# Shaping a nanobody against a bacterial cytidine deaminase

This site on bacterial cytidine deaminase poses a mixed chemical problem. A helix bearing both positive and negative charges lies beside a strand and loops that offer nonpolar surface and exposed backbone. A nanobody must find a workable balance of salt bridges, hydrogen bonds and packing.

Target sequence: MTSAELIKSGQERLIESATQAINSAYAPYSQFKVGAAVLTSTGEIFAGCNVENASYGLSMCAERNAIANAIIGSAQDTITIKAIAVANSHNVSCSPCGACRQVIWEFGQNAQVIFRGNQGWQTSTIKDLLPEGFSL

Starting nanobody: QVQLQESGGGLVQAGGSLRLSCAASGTIDSKILTGWYRQAPGKQREWVAGIYVDGETFYADFVKGRFTISRDNAKNTVFLQMNSLKPEDTAVYYCNRRSFNEPAYYAPWGKGTQVTVSS

Structure prediction before any mutation:
């Protein structure tokens, strides 16, 4: 079984968690609810949802909140993201924004990213989504 | 509810092997992640390995290649095969189980099973 085939087996768990997190979202201004879930190297899954603010620059994306939950909850002091799924309330094509791509990169340069595309769920890598990612 | 019983520990010389068991009772579904943890005297408990009921496995870097986690679906038992044991593997080993959707959370720990590796 390849790494991609193994991730697909766990992909249903991750997508389910991201989808359920939509229900917790706070999105009164856009009515666009987003859920995200991260799979860490320990096999743990942590979810997050978007939290909007009247000042849109202060809004928090689901991906960042999922990663923050992973940091707090992880069995290890540092986390490595193996995969992240992002779902939305409208089931429309939507990939992570550039800022969230860089945040994912920070914790997993080999992370798989699962999101809604035009033909359903798509899987990409963070390297493909952010080919010039920053590393220090 | 679900009760977990660790067993298989003991005294072994460096380079030896042990097989730990985590037996469970109660209902188990495909969303359950079973983890092995260990705690040496004076140190924090640390994660060792994990396995889902569908067989997907995860390992901490320090035990990769030496330990193998596995599952006997018929007996609802998870095993940790520990090979090439070192004195620094000396610890009490614990298992626990949780759904993948539950955040990491403090849970009551049992007595565990002692592993002692002599030099």
């Amino acid at each position: 079984m390849t790494s991609a085939e193994l991730i697909k087996s766990g992909q249903e768990r991750l997508i389910e968690s991201a989808t359920q997190a939509i229900n917790s979202a706070y999105a009164p201004y856009s009515q666009f609810k987003v859920g995200a879930a991260v799979l860490t190297s320990t096999g743990e899954i942590f979810a997050g949802c978007n939290v909007e603010n009247a000042s849109y620059g202060l809004s928090m994306c689901a991906e960042r909140n999922a990663i923050a939950n992973a940091i707090i909850g992880s069995a290890q002091d540092t986390i490595t993201i193996k995969a992240i799924a992002v779902a939305n309330s409208h089931n429309v094509s939507c990939s992570p924004c550039g800022a969230c791509r860089q945040v994912i990169w920070e914790f997993g340069q080999n992370a798989q990213v699962i999101f809604r595309g035009n033909q359903g769920w798509q899987t990409s890598t963070i390297k493909d989504l952010l080919p010039e990612g920053f590393s220090l | 509810q679900v009760q977990l019983q660790e067993s298989g520990g003991g005294l072994v010389q460096a380079g030896g092997s042990l097989r730990l068991s985590c037996a469970a009772s109660g209902t188990i579904d495909s969303k359950i992640l079973t983890g092995w943890y260990r705690q040496a005297p004076g140190k924090q408990r640390e994660w060792v390995a994990g396995i889902y009921v569908d067989g997907e496995t995860f390992y901490a870097d320090f035990v990769k290649g030496r330990f193998t986690i596995s599952r006997d679906n018929a007996k609802n038992t998870v095993f940790l095969q520990m090979n090439s044991l070192k004195p620094e593997d000396t610890a009490v080993y614990y298992c626990n189980r949780r759904s993948f959707n539950e955040p990491a959370y403090y849970a009551p720990w049992g007595k565990g099973t002692q592993v002692t590796v002599s030099s």

All structures and binding effects here are predicted by computation, and none is measured in a laboratory. Numbering runs sequentially along each chain and follows no antibody scheme. Each design makes replacements in the baseline, the best nanobody so far, and is compared with it.

## Design 1: Y52R

The binder's Y52, in CDR2, packs against target R13 and G43 and hydrogen-bonds to the G43 backbone. What happens with arginine here?

Prediction: Binding is essentially unchanged, and the baseline stays. R52 only grazes target G10, G43 and I45. Gains elsewhere, including a bond from binder N101 to the target's A47 backbone, may offset the losses, which include two salt bridges.

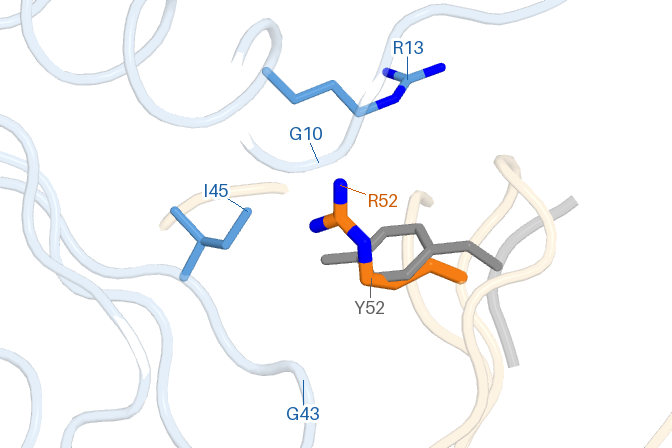
Y52R near target G10, R13, G43 and I45, with the old side chain gray, the new one orange and target residues blue. The close-ups each come from a single predicted structure, whose polar contacts are dashed; the text counts only contacts that most of the models share.

## Design 2: Y52Q, D54E, E56V, F58L

Alongside Y52 in CDR2, the binder's D54 and E56 form salt bridges with target R13, while F58 rests on target T42, G43 and K82. How does replacing all four affect binding?

Prediction: The set is predicted to diminish binding sharply, leaving no reliable pose. Losing two aromatic rings and an acid may remove too much support, but no single replacement can be blamed.

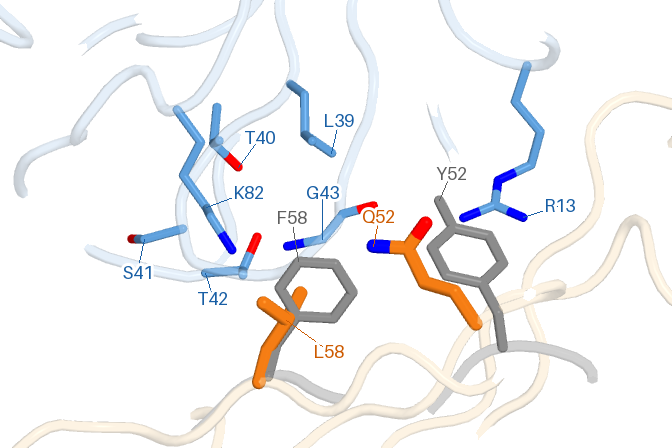
Y52Q and F58L, overlaid on the baseline pose, near target R13, T42, G43 and K82.

## Design 3: Y52E

The binder's Y52 lies against the positively charged target R13. What does an acid do in its place?

Prediction: Y52E is predicted to diminish binding greatly, and the nanobody has no dependable placement. A possible attraction to R13 apparently cannot substitute for the ring's packing.

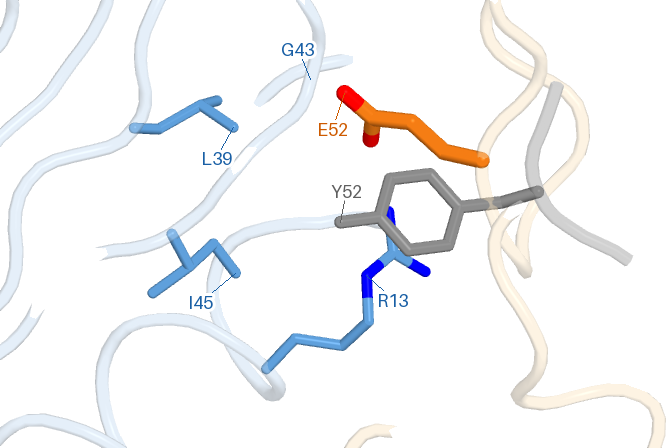
Y52E, overlaid on the baseline pose, near target R13, L39, G43 and I45.

## Design 4: D54Q, E56D, F58N, A104E

Binder D54 and E56 pair with target R13, F58 covers the T42 region, and A104 in CDR3 brushes target E44 and G73. How does this polar set fare?

Prediction: A large loss of binding is expected, with no trustworthy pose. Removing the F58 ring, neutralizing D54 or putting an acid near target E44 could each contribute.

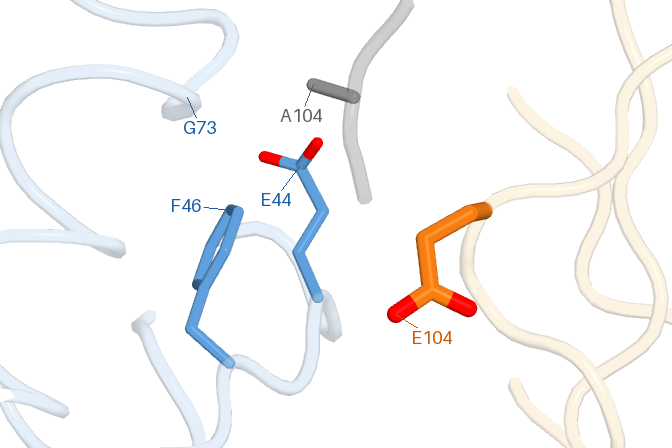
A104E, overlaid on the baseline pose, near target E44, F46 and G73.

## Design 5: Y52A

The binder's Y52 spans target R13 and G43. What follows from trimming it to a methyl group?

Prediction: Y52A is predicted to diminish binding severely, and no convincing pose emerges. Since arginine is tolerated while alanine and glutamate are not, this position seems to need a large side chain that is not acidic.

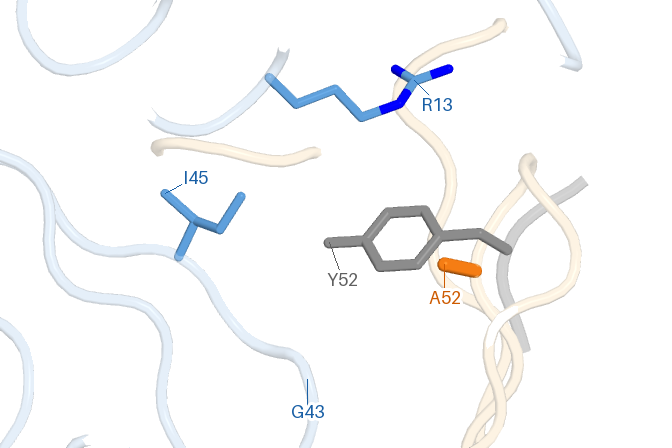
Y52A near target R13, G43 and I45.

## Design 6: Y52E, F100Y

Binder Y52 contacts target R13 and G43, while F100 in CDR3 packs on target R13, S17 and I45. What does pairing an acid at 52 with a hydroxyl on ring 100 do?

Prediction: Modelled binding falls steeply, with the pose unresolved. Y52E does this alone, so little can be learned about F100Y.

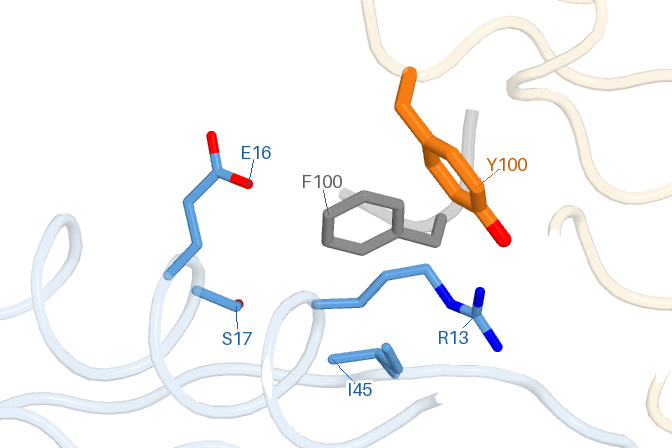
F100Y, overlaid on the baseline pose, near target R13, E16, S17 and I45.

## Design 7: E56G

The binder's E56 is one of two acids paired with target R13. What if its side chain is removed?

Prediction: Binding stays about level, and the baseline is retained. G56 makes no lasting contact, and the pose shifts. Binder K31 loses its salt bridge to target E16, while binder N101 and A104 gain bonds to the backbones of target A47 and G73. The E56 salt bridge appears dispensable.

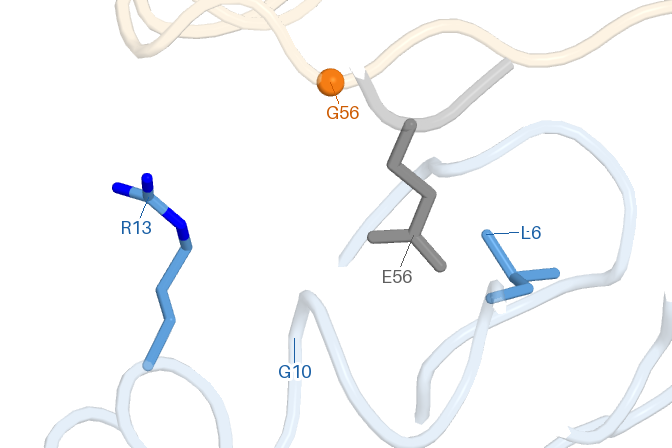
E56G near target L6, G10 and R13.

## Design 8: A104V

The binder's A104 makes only glancing contact with target E44 and G73. What does a branched nonpolar side chain do here?

Prediction: A104V is predicted to boost binding and joins the baseline. V104 packs on target S74 and A75 and forms a backbone-to-backbone hydrogen bond with G73, while binder L33 gains contact with target G43. The added methyl groups probably seat CDR3 more snugly against the target loop.

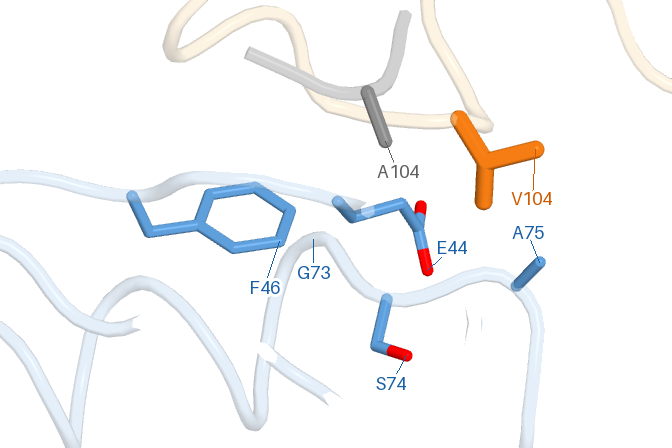
A104V near target E44, F46, G73, S74 and A75.

## Design 9: Y105W

In CDR3, the binder's Y105 lightly touches target I72 and G73. How does a larger ring compare?

Prediction: Binding hardly moves, so tyrosine stays. W105 packs on target I72, and binder N101 on target A47, but these added contacts bring no clear benefit.

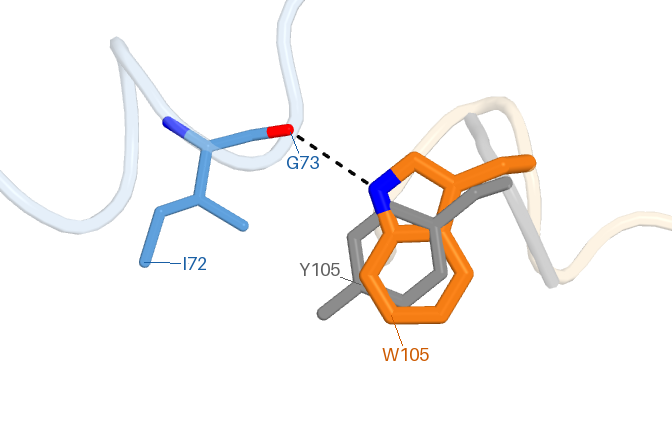
Y105W near target I72 and G73.

## Design 10: F100P, E102Q

In this baseline, binder F100 rests on target S17 and I45, and nearby E102 skims target F46. What comes of proline and a neutral amide?

Prediction: The pair leaves binding much the same and is not kept. P100 still packs on target I45, while Q102 has no stable contact. The smaller ring may supply the packing that matters.

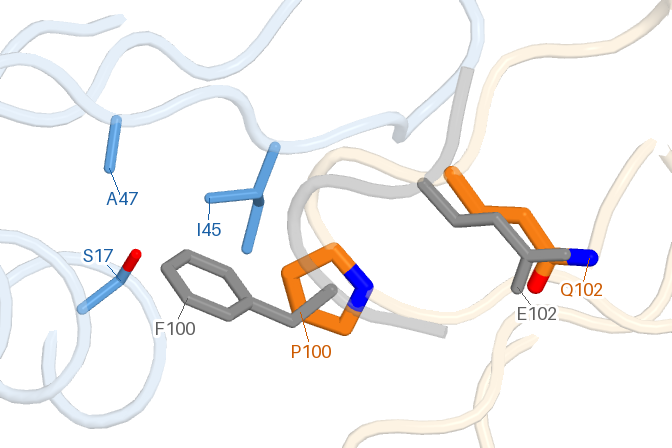
F100P and E102Q, with target S17, I45 and A47.

## Design 11: S30A, L33Q, E56M, F100S

In CDR1, binder S30 grazes target R13, and L33 packs on target G43 and E44. Binder E56 pairs with R13, and F100 covers target S17 and I45. What is the combined effect?

Prediction: These replacements are predicted to diminish binding heavily, with no credible pose. Making both 33 and 100 polar may strip packing from the target strand, though neither change is isolated.

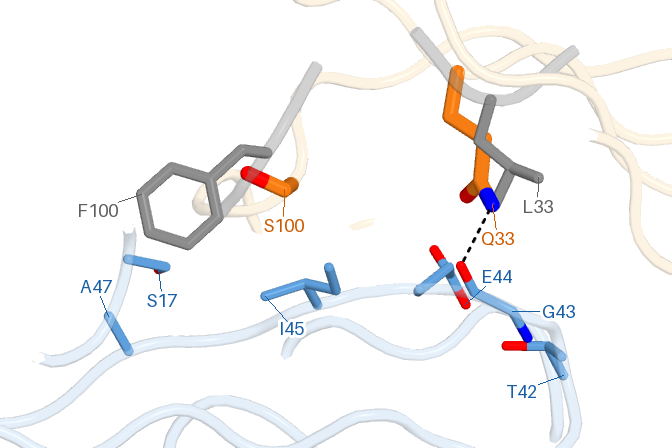
L33Q and F100S near target S17, G43, E44 and I45.

## Design 12: E56L, F100P

Binder E56 bridges to target R13, and F100 lies on target S17 and I45. How do leucine and proline perform together?

Prediction: The pair is predicted to boost binding, and both enter the baseline. L56 packs on target L6, and P100 keeps the I45 contact. Binder S30 gains a backbone hydrogen bond to target R13, and binder N101 packs on target A47. Trading a dispensable charge for nonpolar contact plausibly helps, as may a stiffer CDR3, but the credit belongs to the pair.

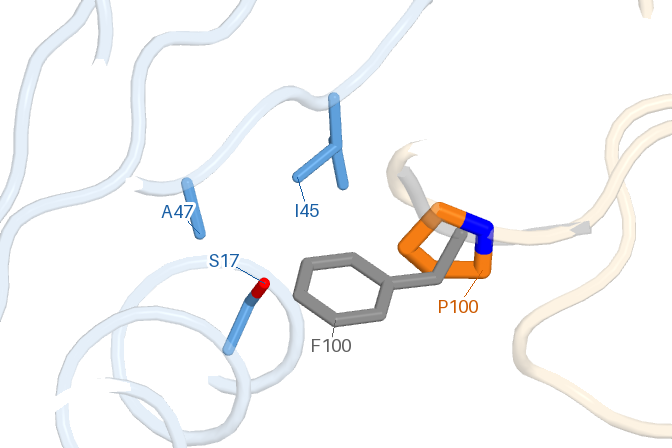
F100P near target S17, I45 and A47.

## Design 13: L33H, R98S

Binder L33 packs on target G43 and E44. In CDR3, R98 packs and forms a salt bridge with E44 and bonds to the target's G73 backbone. What happens when both change?

Prediction: Computed binding drops drastically, and no pose is well supported. Serine lacks arginine's reach and charge, and histidine is more polar than leucine, so either could disturb the contacts around E44.

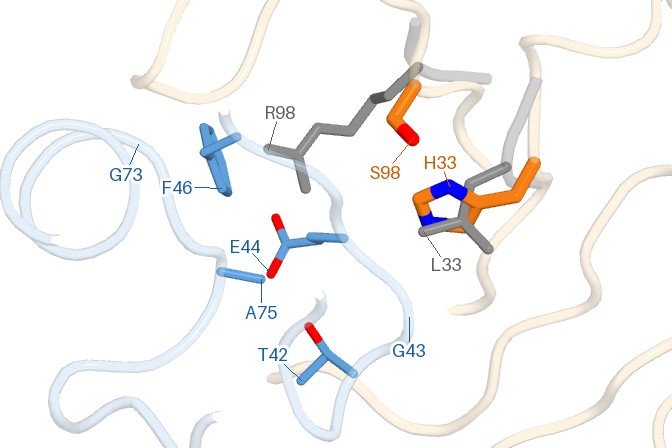
L33H and R98S, overlaid on the baseline pose, near target G43, E44, F46 and G73.

## Design 14: K31F, I32F

Binder K31 forms a salt bridge with target E16, while I32 has no consistent target contact. What do two phenylalanines do in CDR1?

Prediction: Together they are predicted to diminish binding substantially. Neither ring engages the target steadily. Binder S30 and D54 lose hydrogen bonds to target R13 and S9, and binder P100 leaves target I45. The added bulk may reshape CDR1, a cost that new contacts elsewhere do not repay.

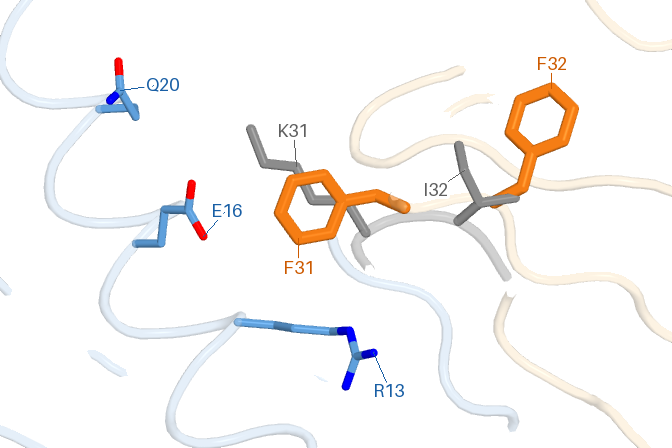
K31F and I32F near target R13, E16 and Q20.

## Design 15: S30R, K31F, E102Q, Y105S

The backbone of binder S30 bonds to target R13, and K31 pairs with target E16. Binder E102 brushes target F46 and G73, and Y105 packs on target I72. What results from changing both loops?

Prediction: The combination is predicted to boost binding and becomes the baseline. R30 keeps the backbone bond, packs on R13 despite their like charges, and takes over the E16 salt bridge. F31 packs on R13 and E16. Q102 remains marginal, S105 loses contact, and binder N101 gains a hydrogen bond to target N69.

Unlike in Design 14, F31 here has I32 and a positive residue beside it, which may let the ring settle without leaving E16 unpaired. The individual contributions remain unknown.

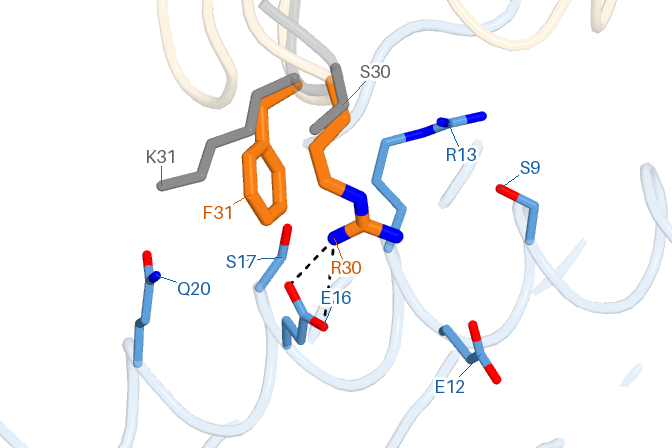
S30R and K31F near target S9, E12, R13, E16 and S17.

## Design 16: R30S, F31G, P100D, V104A

Binder R30 and F31 engage target R13 and E16, P100 meets target I45, and V104 lies along target G73, S74 and A75. How do these four replacements compare?

Prediction: They are predicted to diminish binding by a wide margin. S30 and G31 make no steady contact, and D100 places a charge against nonpolar I45. A104 keeps the G73 bond and A75 contact but loses S74. Releasing the helix is a likely cost, though the effects cannot be separated.

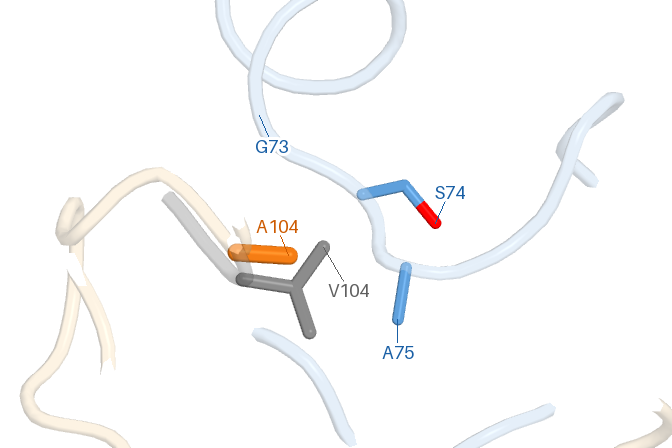
V104A near target G73, S74 and A75.

## What this target wants from a binder

Design 15 is the best overall, with a confidently modelled interface and far stronger predicted binding than the start. It carries S30R, K31F, E56L, F100P, E102Q, A104V and Y105S.

Final nanobody: QVQLQESGGGLVQAGGSLRLSCAASGTIDRFILTGWYRQAPGKQREWVAGIYVDGLTFYADFVKGRFTISRDNAKNTVFLQMNSLKPEDTAVYYCNRRSPNQPVSYAPWGKGTQVTVSS

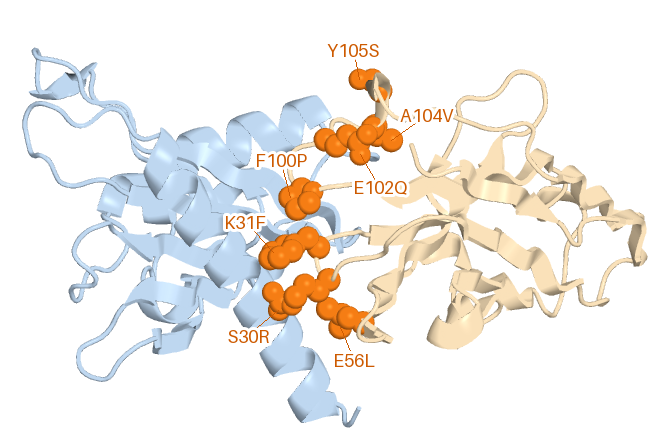
The final complex, with the target pale blue, the binder pale orange and side chains that differ from the start as orange spheres.

At the target helix, the predictions favor charge pairing combined with packing. Binder R30 pairs with E16, binder D54 pairs with R13 and bonds to S9, and the rings of binder F31 and Y52 lie against R13. Position 52 appears to need bulk, with tyrosine also reaching the target's G43 backbone.

From target T42 to I45, they favor nonpolar or aromatic cover from binder L33, W47, F58 and P100, with the positive R98 meeting target E44. Binder N101 hydrogen-bonds to target I45, A47 and N69. At 104, valine is preferred to alanine against the target's G73 to A75 segment, the only gain traced to a single replacement. Binder positions 56, 102 and 105 seem more permissive.

The predictions argue against alanine or glutamate at 52. Less certainly, because the evidence comes from combined replacements, they disfavor polar residues at 33, a bulky ring at 32, small residues at both 30 and 31, and the loss of F58 or R98.